# Changing a minibinder against a YbgC/FadM thioesterase

The target was a YbgC/FadM family acyl-CoA thioesterase from Gammaproteobacteria.

Target sequence: MAMTSSSISTYLNNQPGNPMTANNANTNPTSSFNYRVYYEHTDSGGVVYHSRYLNFFERGRTDWLRERNIIQSDLQQDHNIVYAVTLANLSFKKPARMDDALTVTCQMTKIKRASVEFYQEMYNQHKVLLATVYIKAACLKADTFTVMALPKQLKEDLIK

Starting binder: SGELEITIEMPVNDPNFRQQQPAFRIAVAGGAEEALRALEETYAARPTEFTRQFIEVLRRYLAH

Computed backbone of the complex, before any changes:
């Protein structure tokens, strides 16, 4: 079963297929980042908790932004801007384990007036695909949490 | 397949949207336990079906 049924799936739906691969060729560049699994990420048997995969993916998005000179703490502190994830679609394919050298990819798949979308993959040191995530993130005013348009400079930095 | 797939989507029209954003951001950054505590407070202050479902999804996620 790819998704829990019934009452909890109405908003947290198990959608078949990431639409990114269905209708569109994606030519945007993909960045890759390396992270090692440590025991803090794992259960007693050295298997990474599913909740910890989000840490690695989030680091990947943070590092992707840094490559473009976008520092999220500066955006919030100096410009009253935050990115808020409004959708995360995760697919877990194989376990990550203690001492794995993970490669986390990050590719921006769409940019809109007030939002961005990402596709990310996680591989182990043997180039085995362990997990994927599709992310939608909205641009918000940090003080009010209201949607705002991506400022021109930030939009230009995202597309570099 | 044996893969597990989880989708979390926060509707912008949910009455708790603003209050849930910090917890959702924390959850997708890997702080699901901290996010769960924040959502429980949000639910206690203003119960909505979406917040209840989000709490249940996080509890199941943490059990893995």
């Amino acid at each position: 079963m790819a998704m829990t049924s019934s009452s909890i799936s109405t908003y947290l739906n198990n959608q078949p297929g990431n639409p990114m691969t269905a209708n569109n060729a994606n030519t945007n560049p993909t960045s890759s980042f390396n992270y090692r699994v440590y025991y803090e990420h794992t259960d007693s048997g050295g298997v990474v908790y599913h909740s910890r995969y989000l840490n690695f993916f989030e680091r990947g998005r943070t590092d992707w932004l840094r490559e473009r000179n976008i520092i999220q703490s500066d955006l919030q502190q100096d410009h009253n801007i935050v990115y808020a994830v409004t959708l995360a679609n995760l697919s877990f394919k194989k376990p990550a384990r203690m001492d794995d050298a993970l490669t986390v990819t990050c590719q921006m798949t769409k940019i809109k007036r007030a939002s961005v979308e990402f596709y990310q993959e996680m591989y182990n040191q043997h180039k085995v695909l362990l997990a994927t995530v599709y992310i939608k993130a909205a641009c918000l005013k940090a003080d009010t949490f209201t949607v705002m348009a991506l400022p021109k400079q930030l939009k230009e930095d995202l597309i570099k | 397949s044996g893969e597990l797939e989880i989708t979390i989507e926060m509707p912008v029209n949910d009455p708790n949207f603003r209050q849930q954003q910090p917890a959702f951001r924390i959850a997708v950054a890997g702080g699901a336990e901290e996010a769960l505590r924040a959502l429980e407070e949000t639910y206690a202050a203003r119960p909505t079906e979406f917040t209840r479902q989000f709490i249940e999804v996080l509890r199941r996620y943490l059990a893995h």

All structures and shifts in binding described here came from prediction, not measurement.

## Mutant 1

The starting binder, the first template, received two changes: E to Y at position 5 in its strand, and Q to E at position 53 in its third helix. Neither original residue had dependable contacts, because the template could not be placed reliably on the target. Predicted affinity fell. The mutant's placement was also uncertain, so no contact could explain the drop.

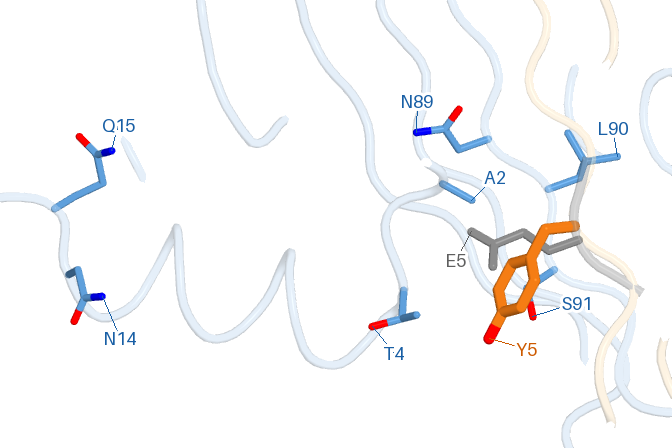
E5Y near target N89, L90 and S91, with the old side chain gray, the new one orange and target residues blue. Dashes in these pictures mark polar contacts in a single prediction; some don't hold up in repeat predictions, and the text doesn't count them.

## Mutant 2

H to L at position 64 made the binder's last residue, which had no known partner, hydrophobic. The mutant was expected to be a weaker binder, and its position on the target remained unresolved.

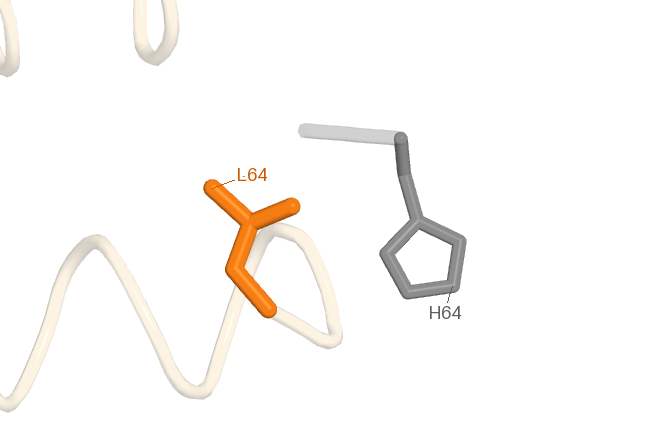
H64L, with the old binder laid onto the new pose and no target residue close enough to draw.

## Mutant 3

Q to P at position 53 and Y to M at position 61 both altered the third helix, whose contacts were unknown. Predicted affinity decreased, again without a trustworthy complex. Proline lacks the backbone NH that helices use for hydrogen bonding and may have disturbed the fold, though its effect was not isolated.

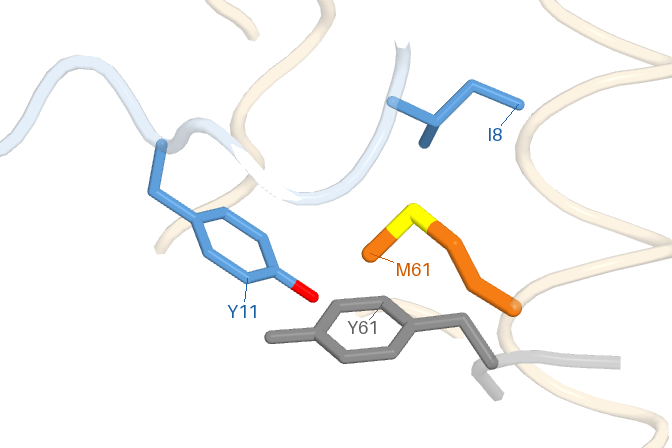
Y61M near target I8 and Y11, with the old binder laid onto the new pose.

## Mutant 4

Q to N at position 21 shortened an amide side chain in the first helix, with no established partner. Predicted affinity fell. No clear binding mode emerged to show why.

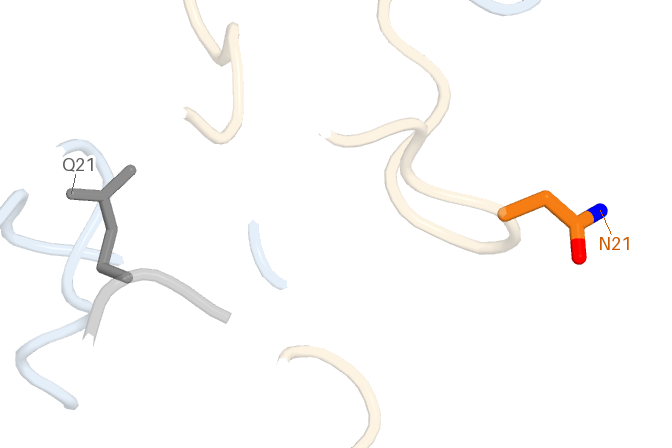
Q21N, with the old binder laid onto the new pose and no target residue within drawing range.

## Mutant 5

Q to N at position 21 returned alongside Q to S at position 53; neither glutamine had assignable contacts. A weaker binder was expected, and docking stayed uncertain. Every replacement of Q53 had now accompanied a loss, but never as the only change.

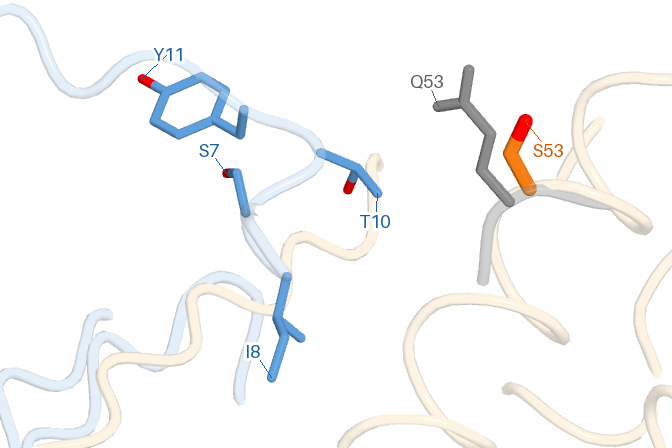
Q53S near target S7, I8, T10 and Y11.

## Mutant 6

F to W at position 24 enlarged a ring in the first helix, while Y to F at position 61 removed a hydroxyl from the third. Neither original ring had a known partner. Predicted affinity decreased, and the model was too uncertain to implicate either change.

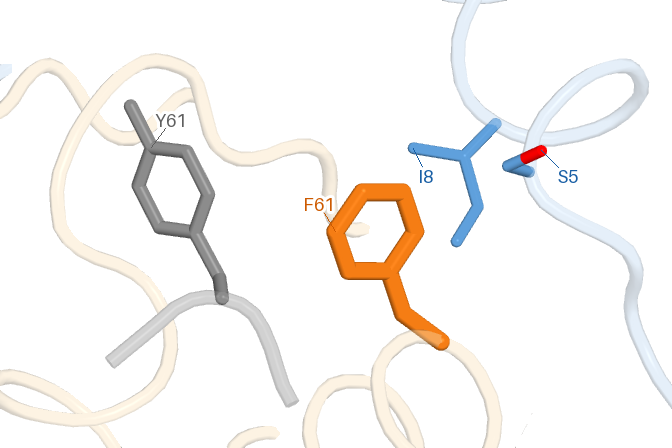
Y61F near target S5 and I8, with the old binder laid onto the new pose.

## Mutant 7

F to I at position 54 and E to T at position 56 replaced third-helix residues whose contacts were undetermined. Predicted affinity fell, with no settled placement. Both new side chains branch close to the backbone, which may have suited the helix poorly.

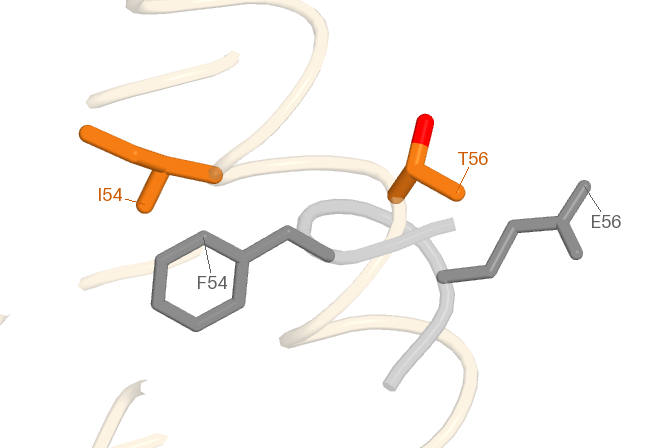
F54I and E56T, with the old binder laid onto the new pose and no target residue near enough to show.

## Mutant 8

E to A at position 9 removed a charge from the strand, at a site with no reliable contacts. This mutant was expected to bind more weakly. Its interface remained undefined and offered no explanation.

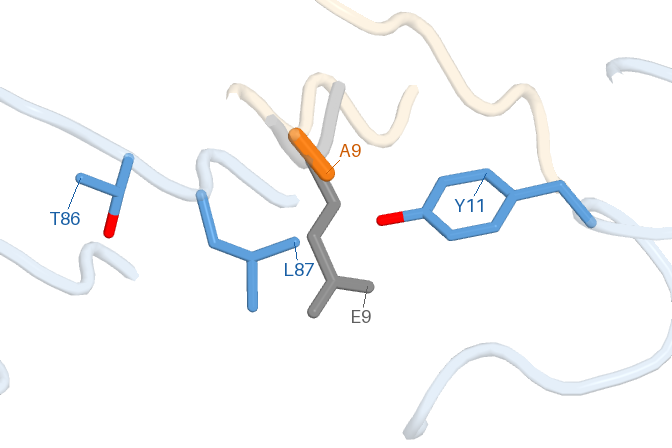
E9A near target Y11, T86 and L87.

## Mutant 9

A to V at position 27, in the first helix, came with F to E at position 54, in the third. Neither old residue had an identifiable partner. Predicted affinity decreased, and the binder still lacked a convincing site. Trading a hydrophobic ring for a charge might have hurt the fold, masking any effect of valine.

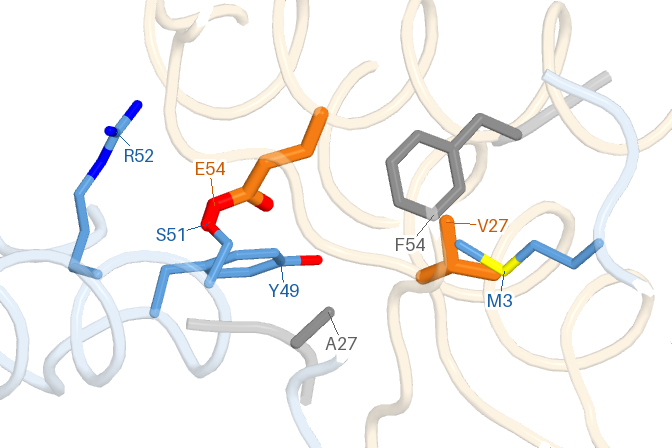
A27V and F54E near target M3, Y49, S51 and R52, with the old binder laid onto the new pose.

## Mutant 10

G to R at position 2, in the opening loop, was paired with A to F at position 27. Neither small residue had known contacts. Predicted affinity rose sharply, and this mutant became the template.

The binder now had a credible placement. Its F27 rested against target L54 and L90, while R2 only grazed target N13, F92 and K93. A large ring plausibly anchored the helix on those leucines in a way alanine could not, although the two changes were never tested separately.

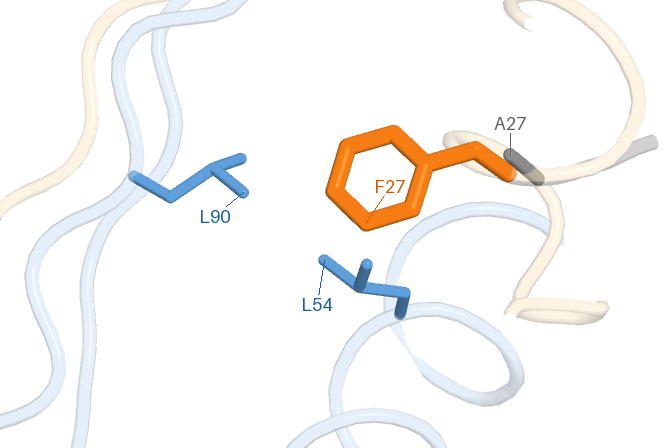
A27F with target L54 and L90.

## Mutant 11

The changes were L to Y at position 4 and T to I at position 42. In the strand, L4 had nestled against target L12 and F92 and shared a backbone hydrogen bond with F92. T42, in the second helix, had no consistent target contact. Predicted affinity fell.

Y4 kept the F92 interactions but touched target H50 instead of L12, and I42 found no lasting partner. The binder shifted, gaining contacts with target T86, I135 and D143 while its strand lost backbone bonds to target S7, S9 and Y11. The bulkier tyrosine may have disrupted that pairing.

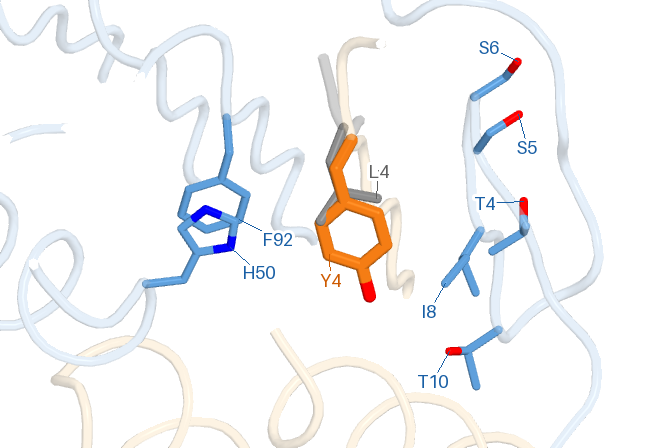
L4Y among target residues including T10, H50 and F92.

## Mutant 12

F to D at position 54 replaced a third-helix ring that had leaned on target I8. Predicted affinity decreased steeply, and the binder could no longer be placed reliably. Isoleucine and glutamate here had also accompanied losses, so the ring may have supported the binder's own fold as well as touching the target.

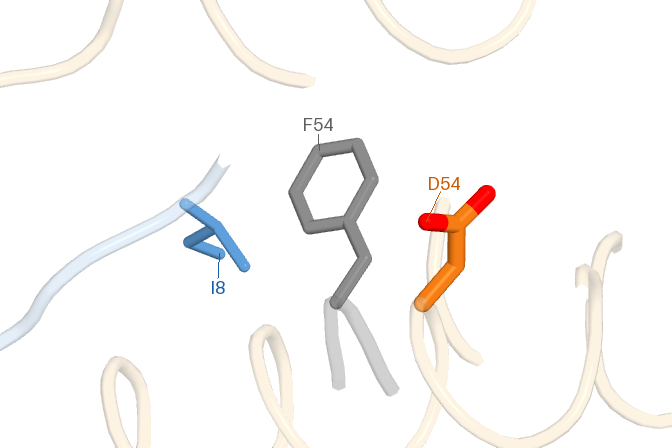
F54D near target I8, with the mutant laid onto the earlier design's pose.

## Mutant 13

L to Y at position 4 was combined with Q to M at position 20. L4 had engaged target L12 and F92, whereas Q20, in the first helix, had no regular partner. The result was expected to be a much weaker binder.

Y4 retained leucine's contacts and added packing and a hydrogen bond with target H50, while M20 stayed unengaged. Binder E5 picked up target N89, but the strand lost backbone bonds to target S9 and Y11 and packing against target I8. Tyrosine was the common suspect here and in mutant 11, though neither isolated it.

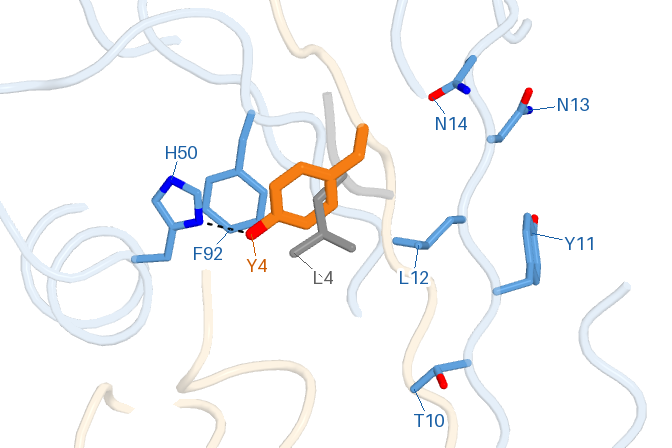
L4Y among target residues including L12, H50 and F92.

## Mutant 14

P to E at position 22 altered a first-helix residue with no persistent target contact. Predicted affinity increased, making this the new template.

E22 had no stable partner either, but the binder moved. Its I6, M10 and V12 gained hydrophobic contacts with target F92, V85 and L140, respectively. Removing proline may have let the helix settle differently. The strand lost its backbone bonds to target S9 and Y11 and its packing against target I8, so those losses alone probably did not explain mutant 13.

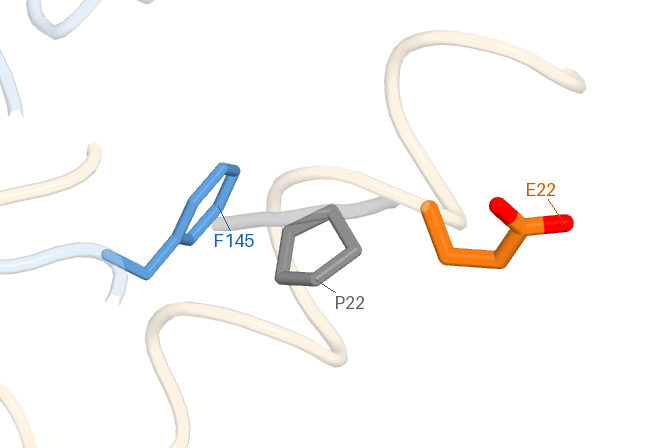
P22E near target F145.

## Mutant 15

R to K at position 18 came with A to R at position 44. In the first helix, R18 had hydrogen-bonded to the backbone of target T144 and lain against F145. A44, in the second, had no sustained contact. Predicted affinity was essentially unchanged, and the template was kept.

K18 preserved the F145 packing without the hydrogen bond, and R44 gained no partner. That bond may have mattered little, unless the second change offset its loss.

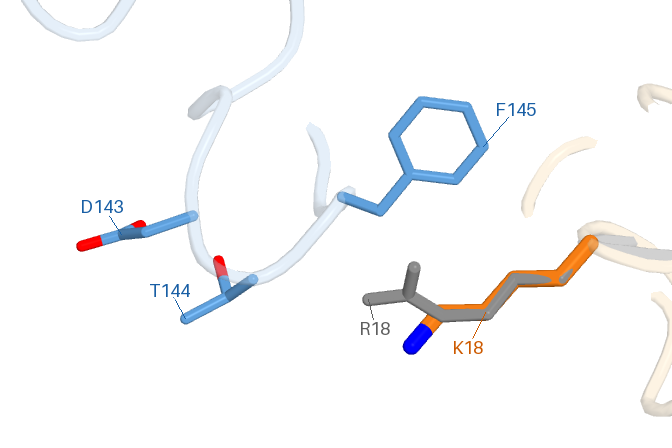
R18K with target D143, T144 and F145.

## Mutant 16

M to Y at position 10 changed the loop after the strand. M10 had touched target V85 and formed a backbone hydrogen bond with T86. Predicted affinity fell.

Y10 kept both interactions, adding packing against target T86 and a hydrogen bond to the V85 backbone. However, binder Q21 lost its own bond to that backbone. The rigid ring may have displaced an interaction that flexible methionine left room for.

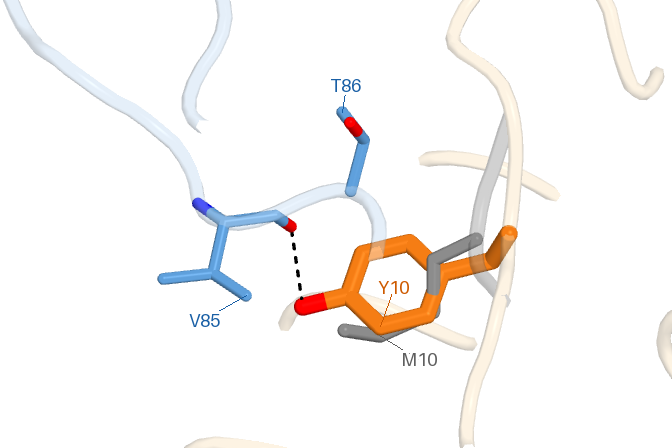
M10Y with target V85 and T86.

## What the predictions favored

Mutant 14 was the best design overall, carrying G to R at position 2, P to E at position 22 and A to F at position 27. It was expected to bind far more strongly than the start, through a confidently modelled interface.

Final binder: SRELEITIEMPVNDPNFRQQQEAFRIFVAGGAEEALRALEETYAARPTEFTRQFIEVLRRYLAH

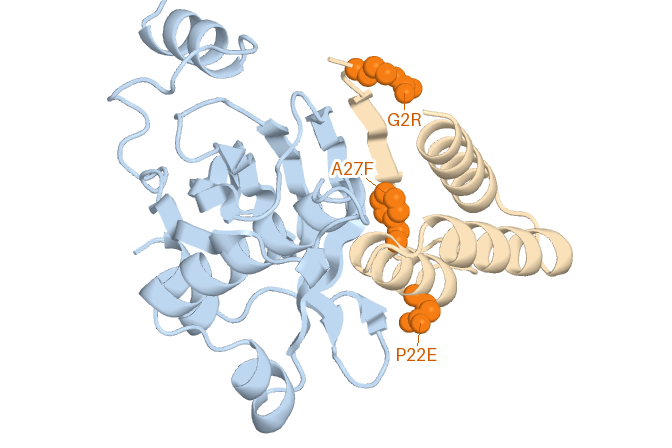
The final complex, with the target pale blue, the binder pale orange and side chains that differ from the start as orange spheres.

The predictions favored a binder strand running along the target's, with L4, I6, I8 and M10 making backbone bonds to target F92, L90, A88 and T86, respectively. Aliphatic side chains at 4 and 6 covered target F92 and L90, and flexible M10 met V85. Polar E5 and T7 hydrogen-bonded to target N89.

Hydrophobic side chains carried much of the rest. Binder F24, F27 and V28 gathered around target L54, while V12 and F17 covered target L140, V147 and F145. Binder R18, Q21 and Y61 supplied hydrogen bonds to the target backbone at T144, V85 and S51, although lysine appeared tolerable at 18.

The predictions favored keeping a large ring at binder position 27 and glutamate over proline at 22. They argued against aspartate at 54, tyrosine at 10 and, less conclusively, tyrosine at 4, where extra local contacts came at the expense of others.